Mutations in a minibinder against a pyridoxamine 5'-phosphate oxidase family protein

The site on this pyridoxamine 5'-phosphate oxidase family protein from Myxococcota posed a problem of mixed chemistry. A 64-residue minibinder had to cover a helix bearing both nonpolar and acidic side chains, partly polar strands and a long loop. All structures and changes in binding were computed, and none was checked by experiment.

Target sequence: MIRELQTAEIDRLLRSEIIGRLGFHARGRTDVVPITYVFDGKSIIGHTGLGHKVMMMRENPSVCFEVDHIDRTGGWESVLVHGEFQELHDDDATHALDALLDHIAAFERLDKRPVTHGAGRFAPGGGERPEVVFRIAIEDKTGRGGTILQRGA

Starting design: DEDEERMRSLQKEFRSLYSAKRKVRSSADADDEELDELRPLLMVVLFRLESIAFGNGISFFSFQ

Co-folded model of the target and the binder:
């Protein structure tokens, strides 16, 4: 049986995942790509390399975003978001990236022991492409849940 | 396999860099410049993790 999720269930799923699917459309082409994200209560925050997907979303900022979870018992929940792609810059981008990194760290259960990376060296760095930090300003969100498997009991 | 070994290595590097960033942020002498140096390093590692995970389609068969 499929049920509609309450707002609290929608928000819980959005907060408990780190990877979703971003959909966008421009000039007769529709694409879907995976993104790492964080939900901040109002928006989906992500990052991507500069390229064709960014050009498409600049041309048509109306996007959708999907996340789901399937547990061991076959119970599932899925959320669909519609919203607007907006690029972030300067302090807004910095705060968004910090939120994203904090979210990933919490999800990965990273080691919290005091550790000196006292080899002390951090590689000089940057991404391989210019990074675009963005949000999806949420216009609506809906969710569904159900079960794939019948229990034998 | 080689992708699983790379993934584990990158996850360790991510944990190490994040621990360093958290330590700087929690310090009484927190320095925005140190955080600004660590953030790009974390984003590079994150990008590499994403390239392996998304490029192999392991957890993301849902779009094809």

The starting design was the first running best. Its first helix lay against the target's helix and loop, its second reached across to the strands, and a tail followed.

The first variant, F14N+F54M, gave a large predicted loss and could not be placed reliably on the target. Binder F14 had packed against target L101, I104, A105 and L110, and binder F54 against target I19, P34 and I35. Removing both rings probably undermined two nonpolar anchors at once.

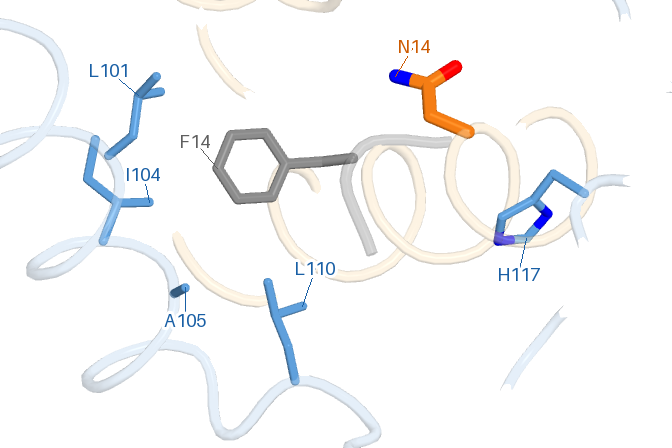
F14N, with the variant overlaid on the earlier pose, is shown near target L101, I104, A105 and L110 (old side chain gray, new orange, target residues blue). Dashes in these pictures mark polar contacts in a single prediction; the discussion ignores those that don't recur across predictions.

F14L+F54L was also predicted to bind far more weakly, again without a dependable pose. Leucine kept both positions nonpolar, which suggested that at least one needed the size or flat shape of a ring.

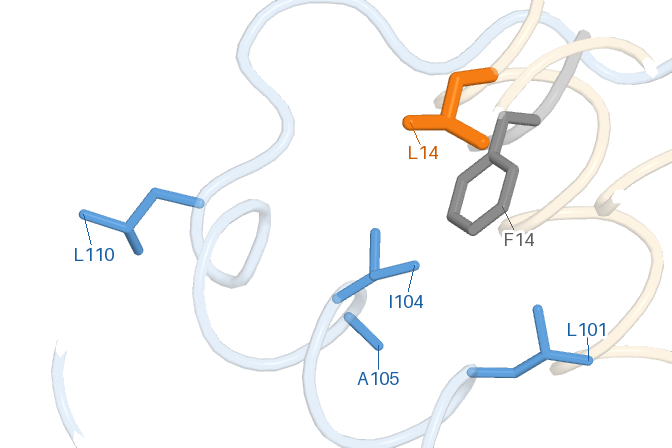
F14L is shown with target L101, I104, A105 and L110.

For R22Y+F47N, predicted affinity was much lower and the binding mode was uncertain. Binder R22 and F47 had only grazed target K112 and R129, respectively, so the old contacts did not explain the loss.

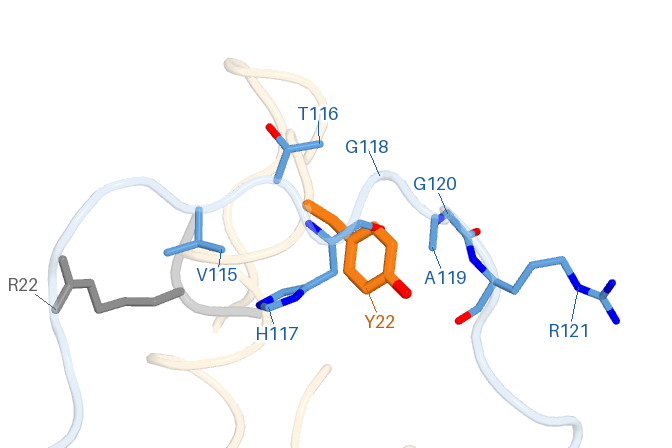
R22Y, overlaid on the earlier pose, is shown beside target V115 through R121.

R15Y+A20F+L46A brought a large predicted loss, with no reliable placement. Binder R15 had rested on target L110, A20 had brushed target F122, and L46 had packed against target H47 and I104. Shortening L46 may have left a gap, although either new ring could also have interfered.

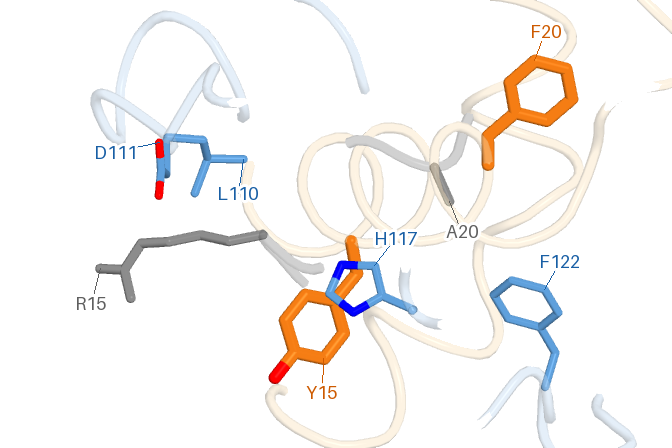
R15Y and A20F, overlaid on the earlier pose, are shown with target L110, D111, H117 and F122.

A20L+K23F+F54L was predicted to bind much more weakly, and its pose was unresolved. Binder A20 and K23 had made only glancing contact with target F122 and V115. Loss of the F54 ring from the target's strands was a plausible cause, but could not be separated from the added bulk.

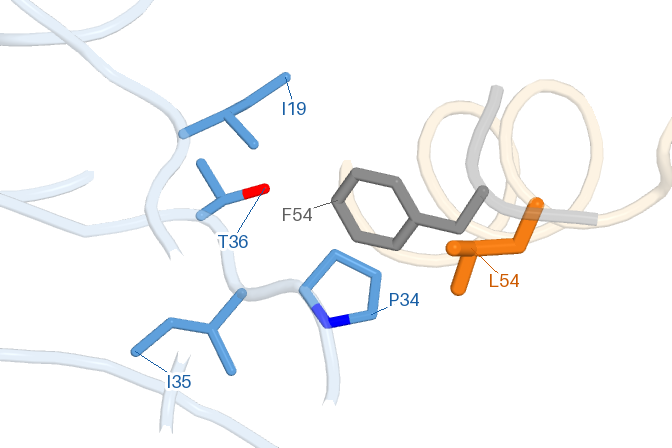
F54L, overlaid on the earlier pose, is shown with target I19, P34, I35 and T36.

With S16G+K23R, predicted affinity was lower. Faint contacts with target H117 and V115 disappeared, and the binder shifted, taking its L41 off target F122 and its V44 off target G126. Glycine may have loosened the first helix.

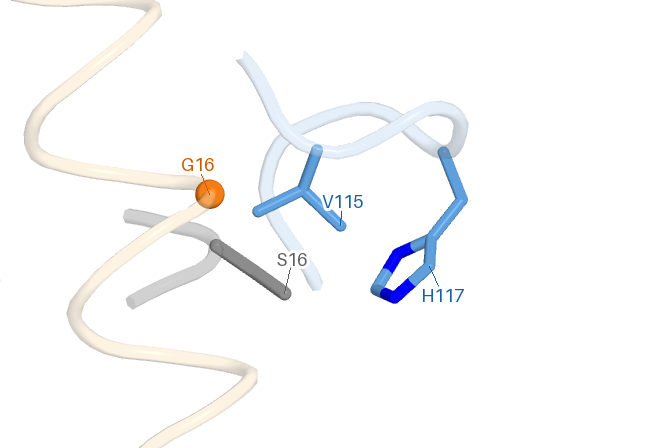
S16G is shown with target V115 and H117.

L38N+F47V produced a large predicted loss. Binder L38 had packed on target F122, whereas asparagine found no steady partner. V47 settled against target E131, but in the shifted pose binder R15, L17 and V44 also lost their packing, possibly outweighing that contact.

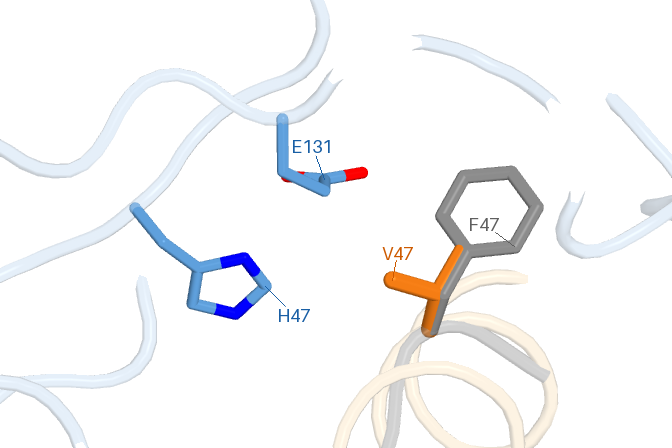
F47V, with the old binder overlaid on the new pose, is shown near target H47 and E131.

F14Y+S19M was predicted to bind more weakly. Binder Y14 stayed against target L101, I104 and A105 and hydrogen-bonded to the L101 backbone, but left L110 as the pose shifted. Binder M19 merely skimmed target D111 and P114. The new hydrogen bond may not have repaid the cost of placing a hydroxyl among nonpolar groups.

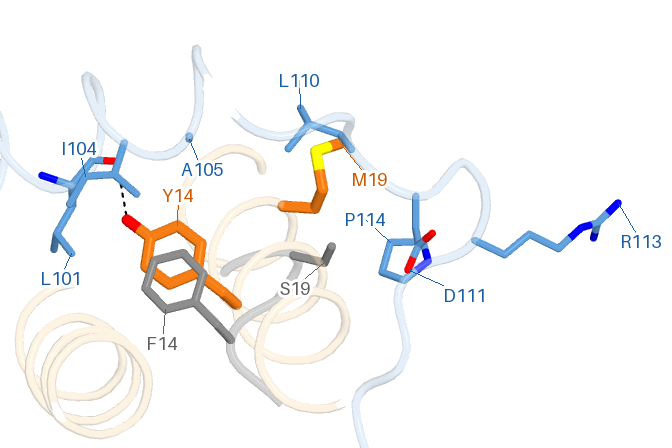
F14Y and S19M are shown with target L101, I104, A105, L110, D111 and P114.

For A20Q+F47I, predicted affinity was higher, and this variant became the running best. Binder I47 packed against target E131, where phenylalanine had only grazed R129, while Q20 made no steady contact. The pose shifted, and binder L17, L41 and V44 lost packing on the target's loop. Isoleucine may have fitted better, although valine had reached E131 too, so that contact alone did not account for the gain.

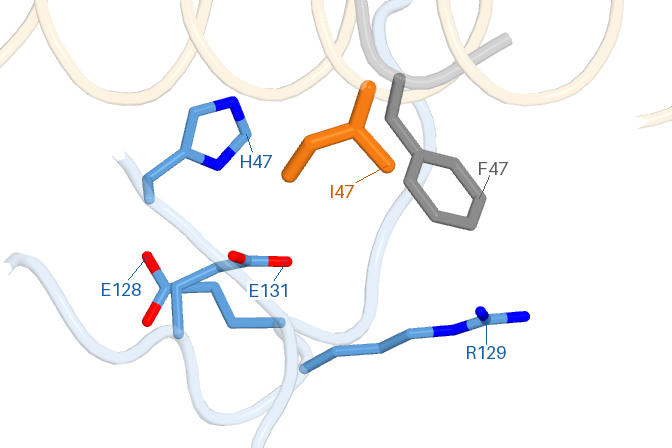
F47I is shown with target H47, E128, R129 and E131.

K21F+F60P+S62R gave a predicted gain and was carried forward as the running best. Binder F21 gave up the lysine's salt bridge to target D98, P60 stayed on target I19, and R62 lightly met target E108. In the shifted pose, binder F61 gained packing on target I19 and T36, while binder F14 left target A105 and M43 left target L101. Proline may have stiffened the tail and helped seat F61, but no mutation was tested alone.

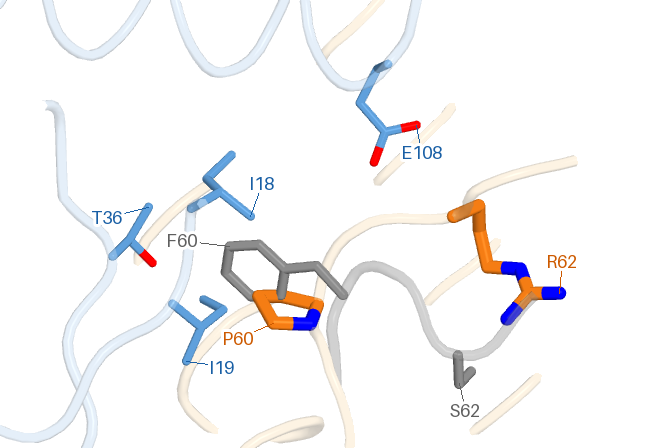
F60P and S62R are shown with target I18, I19, T36 and E108.

F21G+F54L was predicted to bind far more weakly than the new running best. Binder L54 retained target P34 but lost I19 and I35, consistent with leucine covering less of the strands than phenylalanine. G21 lost a marginal contact with target D98 and may also have destabilized its helix.

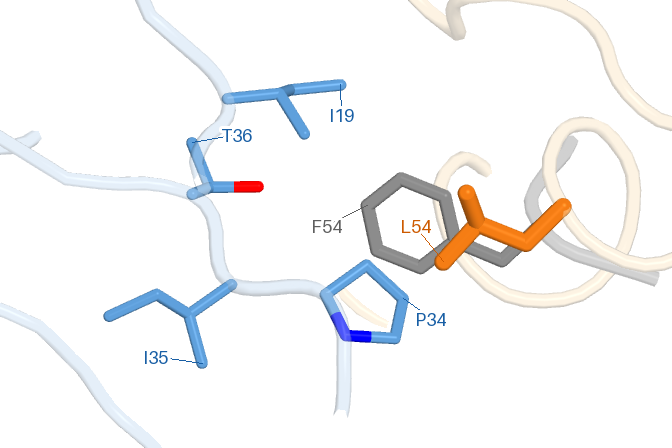
F54L is shown with target I19, P34, I35 and T36.

V44A+E50T resulted in a predicted loss. Binder E50 had hydrogen-bonded to target T36 and H47, whereas the shorter threonine hardly reached T36, a likely cost. Binder V44 had lacked a steady partner, and alanine only brushed target E131. Binder R22 and K23 gained loop contacts, but Y18, F61 and F63 lost some packing.

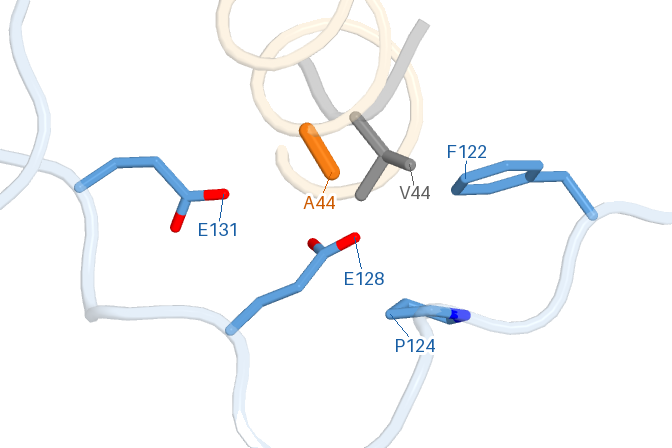
V44A is shown with target F122, P124, E128 and E131.

With L10Q+E50T, predicted affinity was much lower. Glutamine abandoned the packing of binder L10 on target F122, and the pose shifted. This time T50 hydrogen-bonded to target T36 and packed on P34 and I35, but again missed H47, and binder F61 left target I19 and T36. Both threonine variants thus suggested that glutamate's reach mattered.

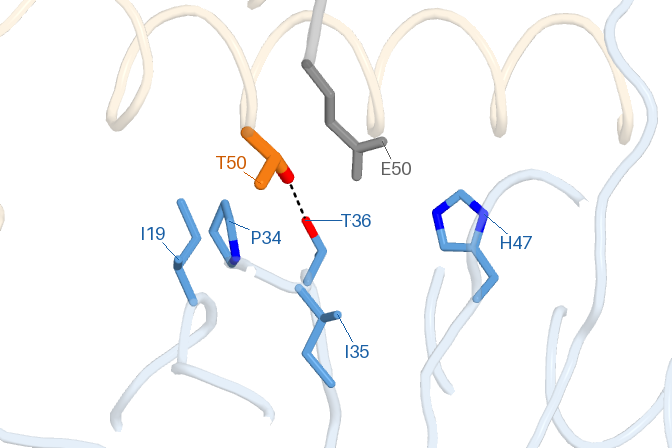
E50T is shown with target I19, P34, I35, T36 and H47.

F21A+R25K+R39G led to a large predicted loss. Binder R25 had formed a salt bridge with target D102, which lysine did not keep despite its charge. Binder R39 had paired with target D98 and packed on T94 and L97, whereas glycine only grazed target F122. A21 had no steady contact. Leaving both aspartates without these partners was probably costly.

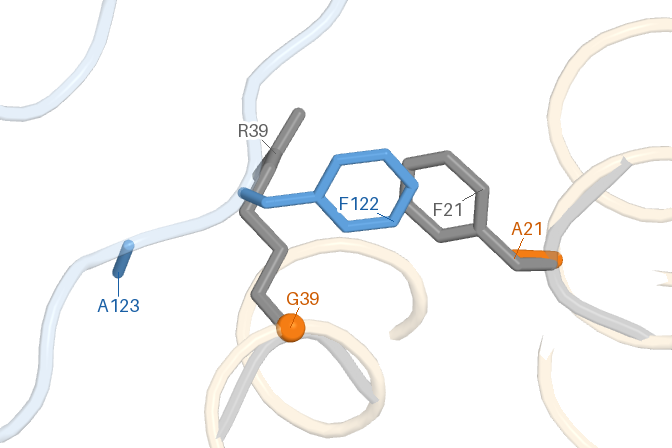
R39G and F21A, with the old binder overlaid on the new pose, are shown with target F122 and A123.

R22Q+R39P was predicted to bind much more weakly. Binder position 22 had no steady partner before or after. In a shifted pose, binder P39 still packed on target L97 but lost T94 and the D98 salt bridge. Proline, which cannot donate a backbone hydrogen bond, may also have distorted the second helix.

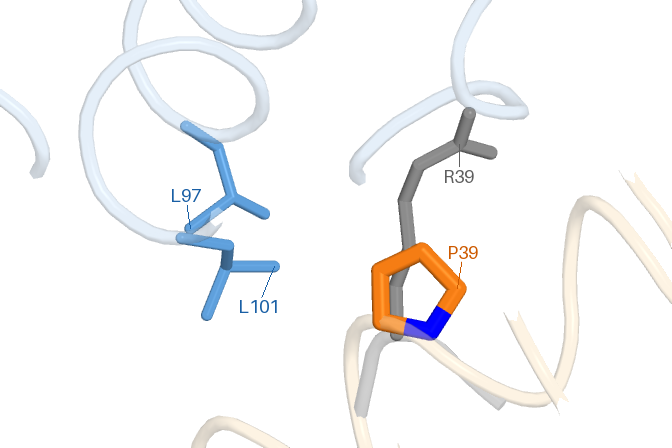
R39P, with the old binder overlaid on the new pose, is shown near target L97 and L101.

L41Q+M43L had higher predicted affinity and became the running best. Binder Q41 packed on target P124, where leucine had only brushed F122. Binder L43 kept the methionine's contact with target H47 and exchanged L97 for E131. Either change could have improved the fit, apparently enough to offset binder R15 approaching the like-charged target R113.

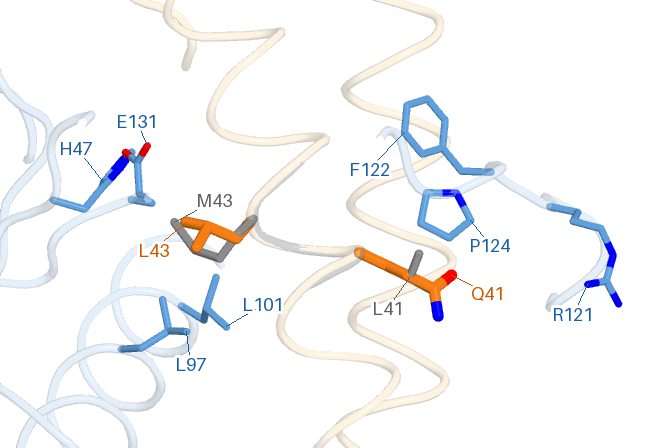
M43L and L41Q are shown with target H47, L97, F122, P124 and E131.

P60K+F61A gave a predicted loss and a different pose. Binder F61 had been nestled among target I18, I19, T36, I104, F107 and E108, while alanine made no steady contact. Binder K60 left target I19 and only grazed D68. The ring had probably fastened the tail between the target's strands and helix.

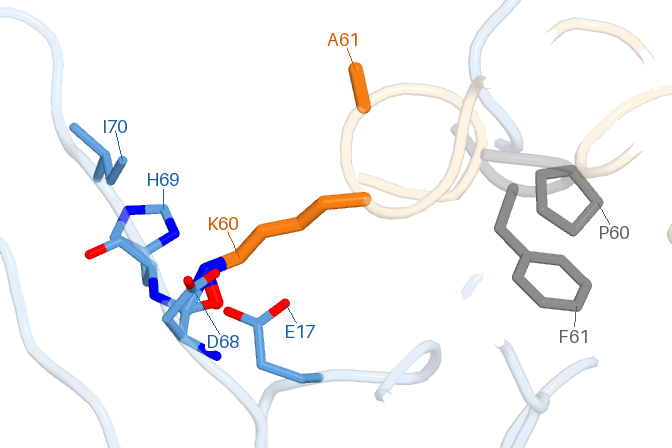
F61A and P60K, with the old binder overlaid on the new pose, are shown with target E17, D68, H69 and I70.

The best design overall carried A20Q+K21F+L41Q+M43L+F47I+F60P+S62R. It had a confidently modelled interface and was predicted to bind far more tightly than the starting design.

Final design: DEDEERMRSLQKEFRSLYSQFRKVRSSADADDEELDELRPQLLVVLIRLESIAFGNGISPFRFQ

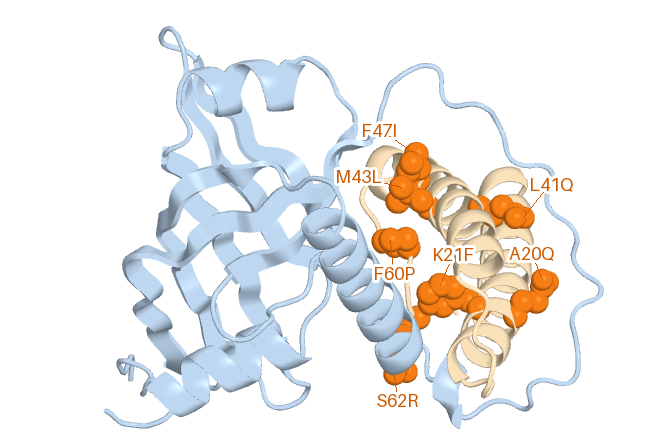
The final complex is shown with the target pale blue, the binder pale orange and the side chains that differ from the start as orange spheres.

Because mutations came in groups, the preferences at single positions remained inferences. The predictions favored phenylalanine at three binder positions: 14 against target L101, I104 and L110; 54 against target I19 and P34; and 61 between the target's strands and helix, preceded by proline. They favored aliphatic side chains at binder 43, 46 and 47, around target H47, I104 and E131, and nonpolar cover for target F122, as from binder L10. Among polar groups they favored long side chains: arginines at binder 25 and 39 for target D102 and D98, and glutamate at binder 50 for target T36 and H47. Glutamine was accommodated at binder 20 and 41, and the salt bridge from binder 21 appeared dispensable. The predictions argued against shrinking the aromatic anchors, adding a hydroxyl at binder 14, shortening the charged partners of the target's helix and strands, or placing glycine or proline within the binder's helices.